# Substitutions in a minibinder against a Frankiaceae ferritin Dps family protein

The target is a ferritin Dps family protein from Frankiaceae.

Target sequence: MSTVRSPLSDEARTTTGEALQAAVVELIDLSLLAKQLHWNVIGHSFRSVHKQLDEVVDVTRAYTDTLAERSVAIGCNPDGQSHTVTTRSPLRGVESGYLPDEKVVRIMTDLLGETSQHMRAHMATTEKADPVTQDVFINLLQEIEEQHWMFQAMS

Starting binder sequence: SVFTDADVREFAQAFLDFMAATRGQASEKEREKEFGKKLYLAAFRRWGNEFVTPELKHAVFREAANQ

Folding the sequences together gives this model.
Amino acid sequence: MSTVRSPLSDEARTTTGEALQAAVVELIDLSLLAKQLHWNVIGHSFRSVHKQLDEVVDVTRAYTDTLAERSVAIGCNPDGQSHTVTTRSPLRGVESGYLPDEKVVRIMTDLLGETSQHMRAHMATTEKADPVTQDVFINLLQEIEEQHWMFQAMS
Amino acid sequence: SVFTDADVREFAQAFLDFMAATRGQASEKEREKEFGKKLYLAAFRRWGNEFVTPELKHAVFREAANQ
Repeated sequence: MSTVRSPLSDEARTTTGEALQAAVVELIDLSLLAKQLHWNVIGHSFRSVHKQLDEVVDVTRAYTDTLAERSVAIGCNPDGQSHTVTTRSPLRGVESGYLPDEKVVRIMTDLLGETSQHMRAHMATTEKADPVTQDVFINLLQEIEEQHWMFQAMS
Repeated sequence: SVFTDADVREFAQAFLDFMAATRGQASEKEREKEFGKKLYLAAFRRWGNEFVTPELKHAVFREAANQ
């Protein structure tokens, strides 16, 4: 039993908690993928892509913490262990080694697009269950979709 | 885009009205962020997943600046 009691119904808490848990896992993985690409990018546009990837890392790490804290606040328990991320993340890994900046831009654009669609589903799912959590997803979506658009513009 | 020039003008006017109504209540940056959330919800209710958030936001803010 959680030490924090939620004002939500059991059904609303479960629905909201599942969305938060899925999002925590996905954002942890996206931060790792963005950092992996950040270390390994090469090419003419290195400086801009390298720096933009770290902005993705910053956004995803900040919102991982925000979503996890919201999960606790509604009486759920977030699980961000590396085994859980490996098993449950919906994102595909990236290839190892140096990657040309043009390829890195395409990979990150696709990942951000996928994450955006997943977070939009979480925003929809939480509207009735917990509007306060929906507000967190709206803030996250503005950041993720801005990054998505920035990467598309570098294509 | 699923949104039209008329949609953009509508939301730009809403932005200007919001900023005027909230003057002095918080910083300009905080008030713009709050409007951004309202815009996002309105767009989602109108178009579901078919709109692109930064495209709409940039169009709305550009239109508001022209007024």

All structures, and the effects of every sequence change, are inferred from computational predictions rather than measured.

## 1. F44W/V52N

In the starting binder, F44 in helix 2 rests against target M123 and A124, while loop residue V52 only grazes target W149. Replacing both increases predicted affinity substantially, and this variant becomes the reference. W44 keeps the same two partners, and N52 lies at the fringe of target W149 and Q152. The larger indole may cover the nonpolar patch more fully, but the gain cannot be assigned to either substitution alone.

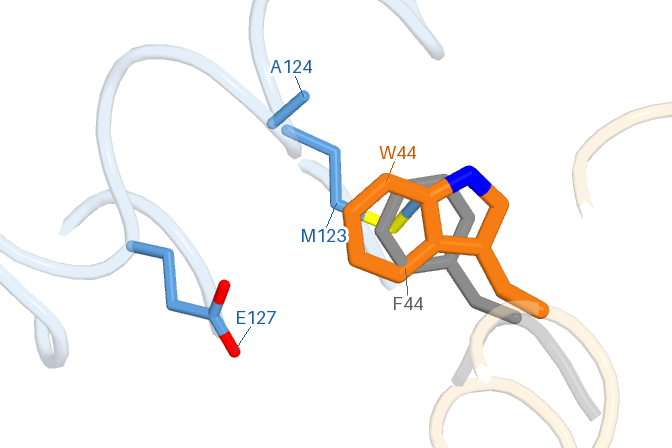
F44W beside target M123, A124 and E127, with the old side chain in gray, the new one in orange and target residues in blue. Each close-up shows one of several predicted models, with close polar atoms joined by dashes; the discussion ignores those that don't recur across predictions.

## 2. K37Y

Binder K37, in helix 2, forms a salt bridge with target D135 and lies against target I138 and N139. With tyrosine here, predicted affinity decreases sharply, and the reference is unchanged. The variant cannot be placed on the target with confidence. Tyrosine removes the positive charge, and its rigid ring probably fits poorly where a flexible chain lay.

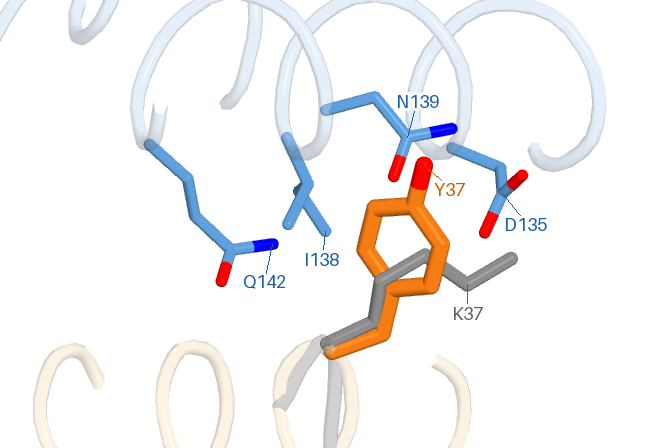
K37Y laid onto the reference pose, with target D135, I138, N139 and Q142.

## 3. K33Q/N49Q

Binder K33 in helix 2 brushes target N139, and loop residue N49 contacts target R120 through packing and a backbone hydrogen bond. Predicted affinity decreases when both become glutamine, so neither substitution is kept. Q33 has no stable partner, and Q49 retains the hydrogen bond but loses the packing. The cost could come from the altered loop fit, the removal of a positive charge, or both.

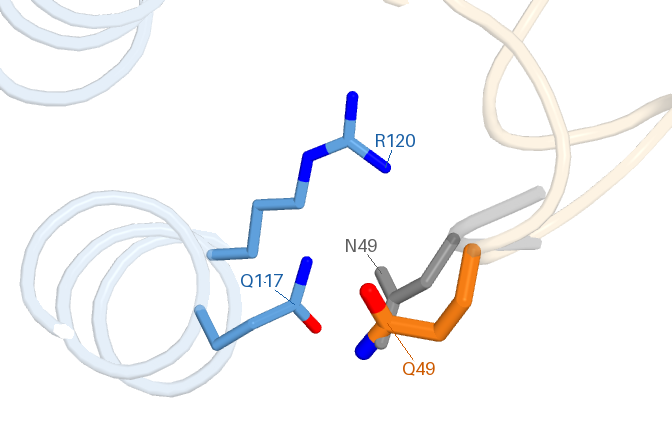
N49Q with target Q117 and R120.

## 4. H58Q

Binder H58, in helix 3, leans on target W149. Glutamine leaves predicted affinity essentially unchanged, and the reference retains histidine. Q58 makes no persistent contact, and binder P54 also loses its packing against target E145 and E146. The histidine contact therefore seems to contribute little, though the contacts do not explain why the losses at P54 are tolerated.

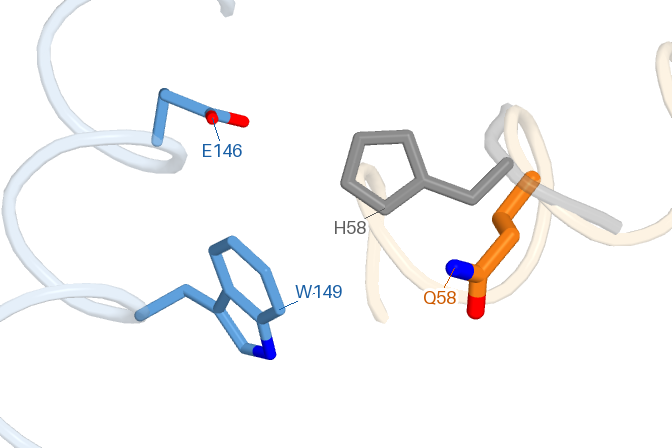
H58Q with target E146 and W149.

## 5. H58R

The same binder histidine, whose only partner is target W149, is now replaced by arginine. Predicted affinity increases, and H58R joins the reference. R58 still lies against W149 and adds a salt bridge to target E146, although binder P54 no longer touches that glutamate. Arginine probably suits this site because it is long enough to rest on the aromatic ring while bringing a positive charge to the neighboring carboxylate.

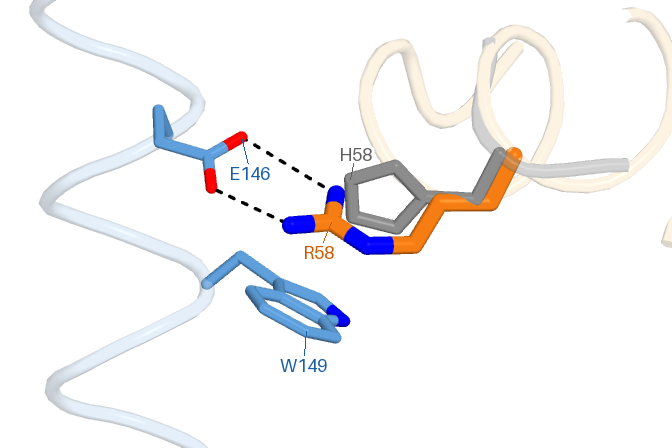
H58R with target E146 and W149.

## 6. Y40K/L41I

Binder Y40, in helix 2, hydrogen-bonds to target R120 and E145 and is surrounded by target M123, I138, L141, Q142 and E145. Its neighbor L41 touches target I138. The double substitution brings a large decrease in predicted affinity and is discarded. No reliable binding arrangement emerges. A likely cause is the exchange of an aromatic ring for a charged chain among nonpolar residues, although the β-branched isoleucine may also contribute.

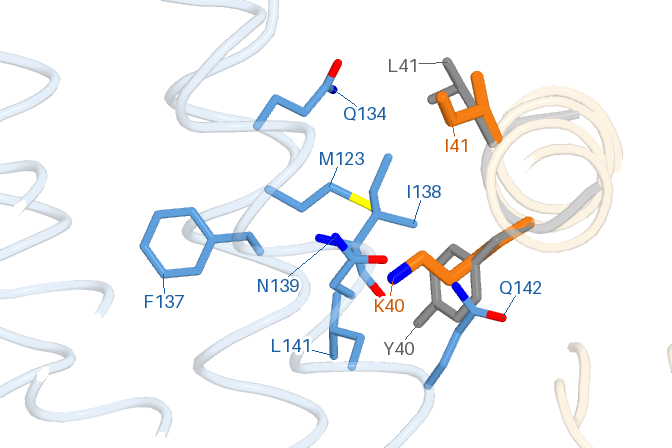
Y40K/L41I laid onto the reference pose, with target M123, Q134, F137, I138, N139, L141 and Q142.

## 7. T53F

Binder T53, at the start of helix 3, hydrogen-bonds to target R120 and E145 and also packs against the latter. Phenylalanine produces a large increase in predicted affinity and is carried forward. F53 gives up both hydrogen bonds and settles against target Q142, which loses its packing with binder Y40 and its hydrogen bond with binder K57.

The shorter list of contacts does not by itself explain the gain. Plausibly, the ring buries more surface, and the threonine's hydrogen bonds were worth little because Y40 already engages the same two target residues.

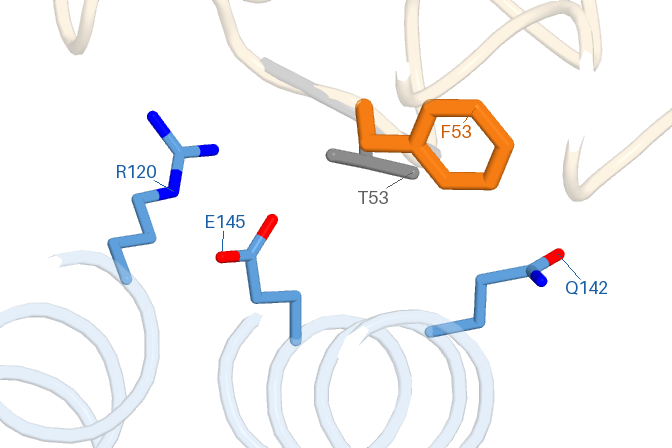
T53F with target R120, Q142 and E145.

## 8. F53L

Binder F53, now resting on target Q142, is exchanged for leucine. The result is a decrease in predicted affinity, so phenylalanine stays. L53 also contacts Q142, and the hydrogen bond from binder K57 to that residue returns without making up the difference. Hydrophobicity alone appears insufficient: a broad, flat ring may cover this surface better than a smaller, branched side chain.

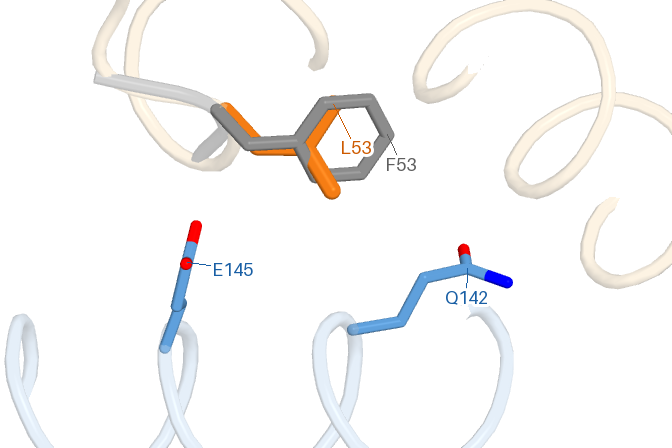
F53L with target Q142 and E145.

## 9. N49D

In the current reference, binder N49 engages target R120 only through a backbone hydrogen bond. Predicted affinity holds steady with aspartate, and the substitution is not adopted. D49 preserves that bond and adds a salt bridge to R120. An ion pair on an exposed loop may gain about as much as it costs to strip water from the two charges.

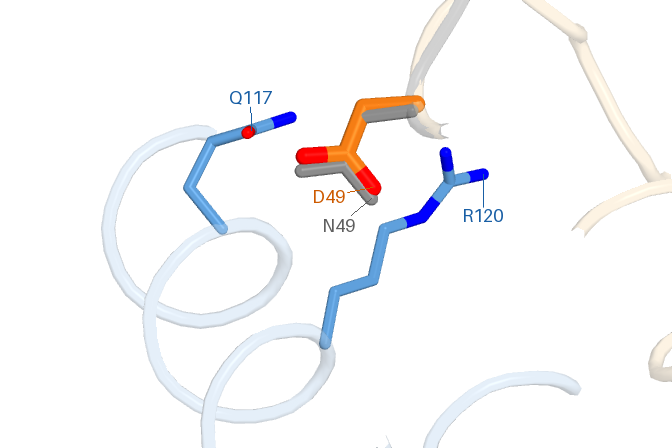
N49D with target Q117 and R120.

## 10. F51Y/R58N

Binder loop residue F51 lies against target R120 and shares a backbone hydrogen bond with it, while binder R58 pairs with target E146 and rests on W149. Predicted affinity decreases steeply for this variant, leaving the reference in place. Y51 keeps both interactions with R120, and binder N49 gains a hydrogen bond to target Q117. The short, neutral N58 loses the salt bridge and scarcely reaches W149. That loss is a plausible contributor, but this variant alone cannot separate the two substitutions.

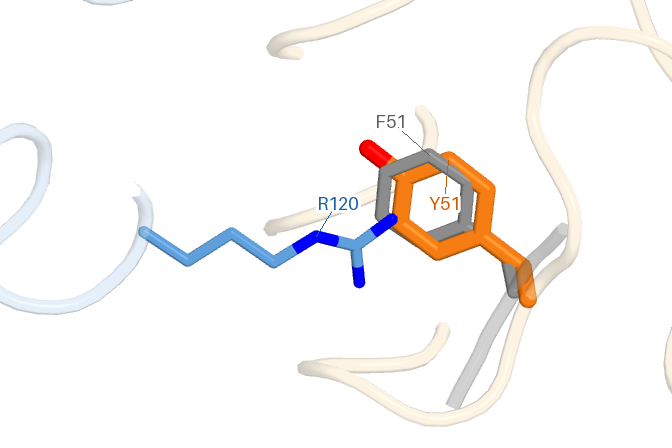
F51Y with target R120.

## 11. F51Y

Here only binder F51, with its packing and backbone hydrogen bond to target R120, is changed. Predicted affinity decreases, and phenylalanine is retained. Y51 makes the same contacts, so they offer no explanation; the added hydroxyl may be poorly accommodated. Because the decrease is smaller than for F51Y/R58N, both substitutions in that pair appear to carry a cost.

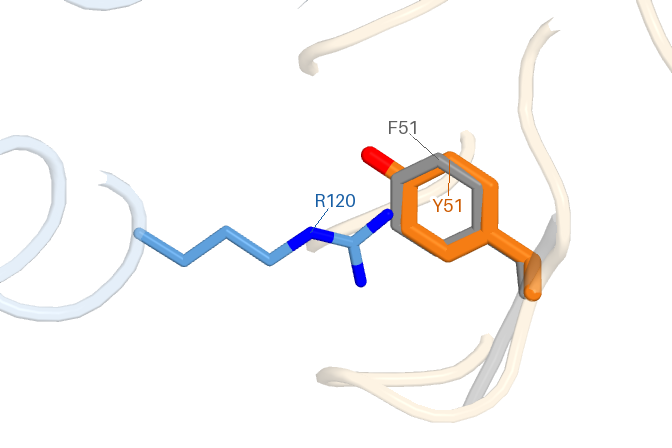
F51Y as a single substitution, with target R120.

## 12. P54L

Binder P54, near the start of helix 3, sits against target E145 and W149. Leucine causes a large decrease in predicted affinity and is not kept. L54 contacts W149 but not E145, and the salt bridge between binder R58 and target E146 disappears. Proline is compact, rigid and well suited to the first turn of a helix, so it may hold helix 3 where R58 can reach its partner.

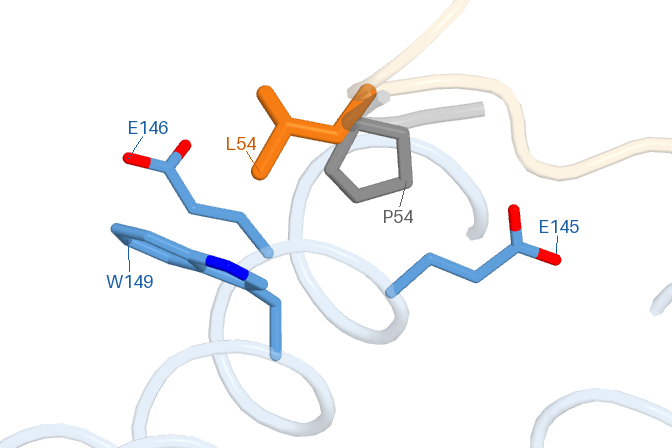
P54L with target E145, E146 and W149.

## 13. P54W

Tryptophan now replaces the binder proline that abuts target E145 and W149. Predicted affinity decreases, though less than with leucine, and the reference keeps P54. W54 packs against target E145, E146 and W149 and hydrogen-bonds to the backbone of target Q142, yet the salt bridge from binder R58 is again absent. The extra contacts may partly compensate, but both replacements suggest that proline supports the geometry of this region.

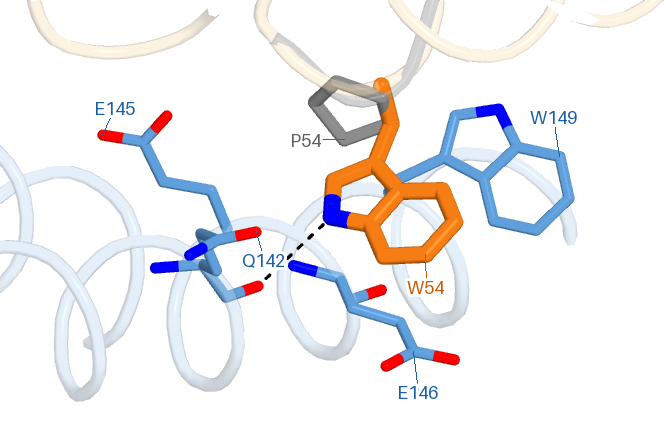
P54W with target Q142, E145, E146 and W149.

## 14. K37P/R58F

Both binder residues form salt bridges: K37 with target D135 and R58 with target E146. K37 also lies along target I138 and N139, and R58 along W149. Together, the substitutions decrease predicted affinity, and neither is carried forward. P37 only skims target D135, I138, N139 and Q142, while F58 finds no lasting partner. The loss of both ion pairs is a likely cause, and proline may also strain helix 2. The penalty is milder than for K37Y on an earlier reference, so lost charge may not be the whole explanation for that variant.

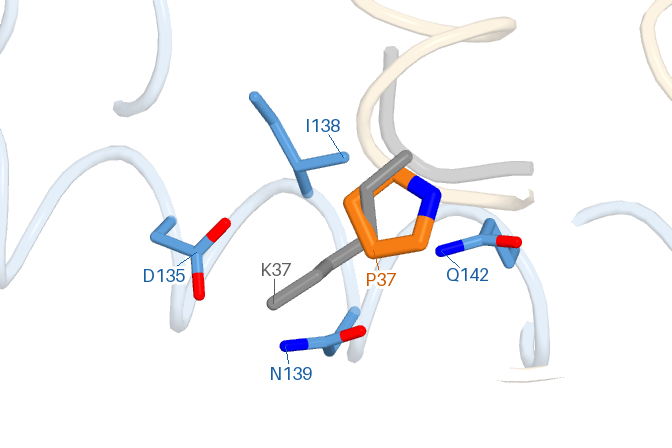
K37P with target D135, I138, N139 and Q142.

## 15. F51W/F53G

Binder F51 packs against target R120 and makes a backbone hydrogen bond to it, and binder F53 covers target Q142. This pair of substitutions yields a decrease in predicted affinity, so the reference stands. W51 maintains the R120 contacts, whereas G53 makes only marginal contact with target R120 and E145.

Elsewhere, binder Y40 loses its hydrogen bond to R120 and its packing with target M123. Binder Y40 and K57 regain contact with Q142, and binder N49 hydrogen-bonds to target Q117. Removing the ring at position 53 may be responsible, in line with F53L, but the effect of W51 is not isolated.

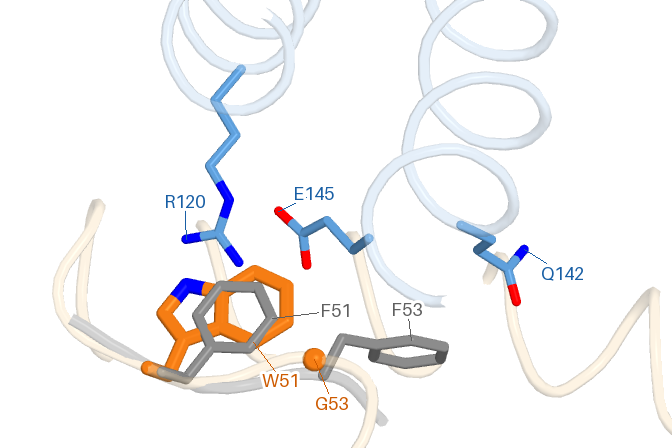
F51W/F53G with target R120, Q142 and E145.

## 16. Y40N

Binder Y40 links target R120 and E145 by hydrogen bonds and packs against target M123, I138, L141 and E145. With asparagine in its place, predicted affinity decreases greatly, and tyrosine is retained. The modelled complex has no dependable orientation. Asparagine can form hydrogen bonds, but it is probably too short to reach the same partners and cannot supply the ring's nonpolar surface. This single substitution supports a central role for Y40.

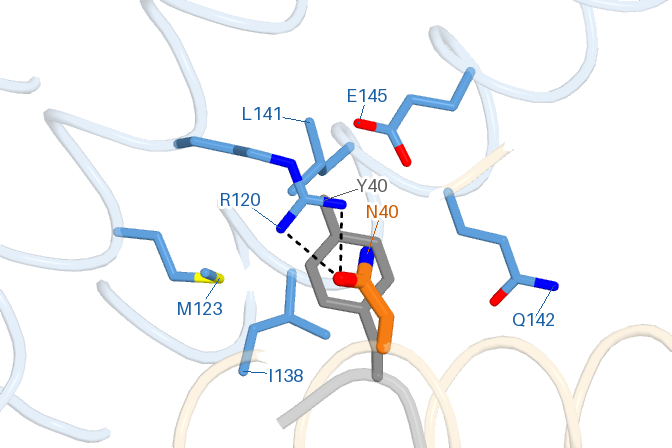
Y40N with target R120, M123, I138, L141, Q142 and E145.

## 17. L41Q

Binder L41, in helix 2, has target I138 as its only partner. There is no appreciable change in predicted affinity with glutamine, and the reference keeps leucine. Q41 still contacts I138 and adds a hydrogen bond to target Q134. Binder W44 trades packing on target A124 for R120, binder K33 forms a salt bridge with target E143, and binder N49 hydrogen-bonds to target Q117. These additions bring no net benefit, suggesting that position 41 is a peripheral site where a polar side chain can also serve.

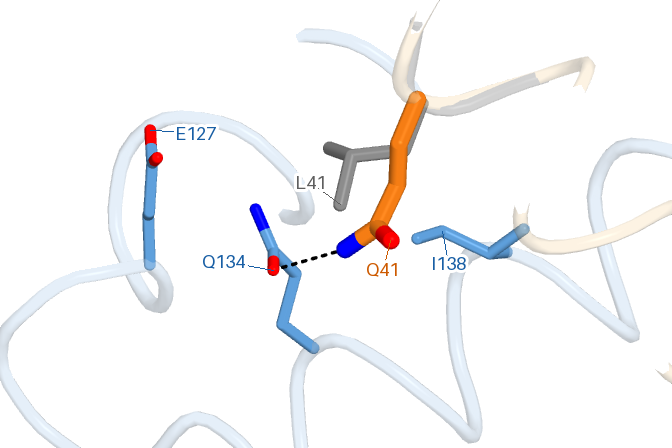
L41Q with target E127, Q134 and I138.

## 18. R9E

Binder R9, in helix 1, has no regular contact with the target. Reversing its charge leaves predicted affinity about the same, and the substitution is not retained. E9 likewise has no partner, which fits a position too far from the interface for its charge to matter much.

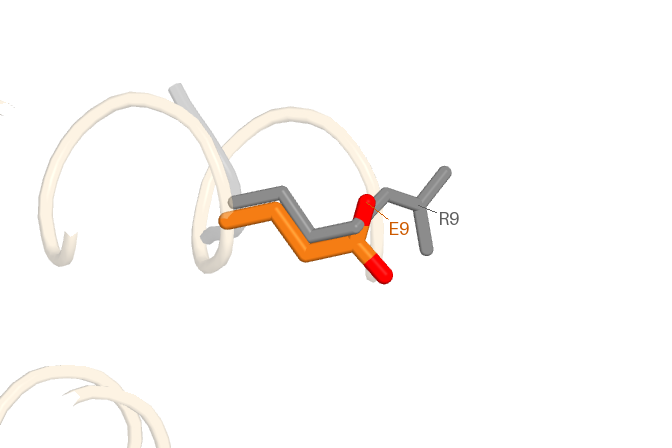
R9E, with no target residue close enough to be drawn.

## Final design and preferences of the target

The best design is the variant from section 7, which carries F44W/V52N/T53F/H58R. Its predicted affinity is far higher than that of the starting binder, and its interface is modelled with confidence.

Final binder sequence: SVFTDADVREFAQAFLDFMAATRGQASEKEREKEFGKKLYLAAWRRWGNEFNFPELKRAVFREAANQ

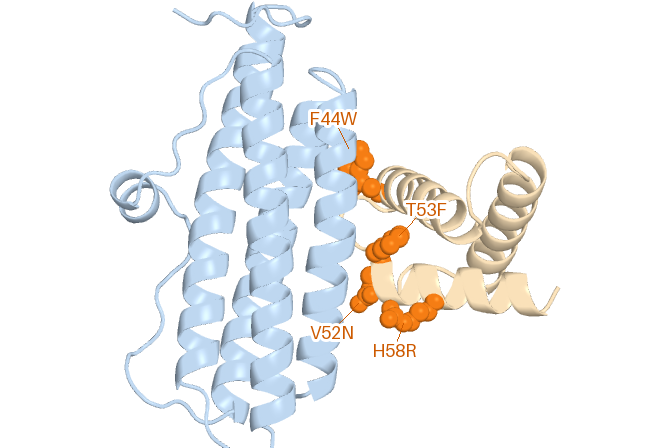
The whole final complex, with the target in pale blue, the binder in pale orange and side chains that differ from the start as orange spheres.

The predictions favor a binder that lays aromatic side chains on the target's helices and flanks them with positive charges. Binder position 40 calls for tyrosine, whose ring meets target M123, I138 and L141 while its hydroxyl can link R120 and E145. Phenylalanine is preferred at binder position 53, over target Q142, and at position 51, against target R120. Binder W44 covers target M123, A124 and E127, although its benefit is established only together with N52.

Around this core, lysine at binder position 37 pairs with target D135, and arginine at position 58 serves both target E146 and W149. Binder R45 pairs with target E127 but is untested. Proline is favored at binder position 54, against target E145 and W149, while positions 9, 41 and 49 tolerate E, Q and D, respectively.

The predictions argue against a small polar residue at binder position 40, tyrosine at 37 or 51, a smaller aliphatic residue at 53 and bulkier replacements for P54. They also give little reason to add peripheral hydrogen bonds or salt bridges for their own sake, since such contacts can appear without any increase in predicted affinity.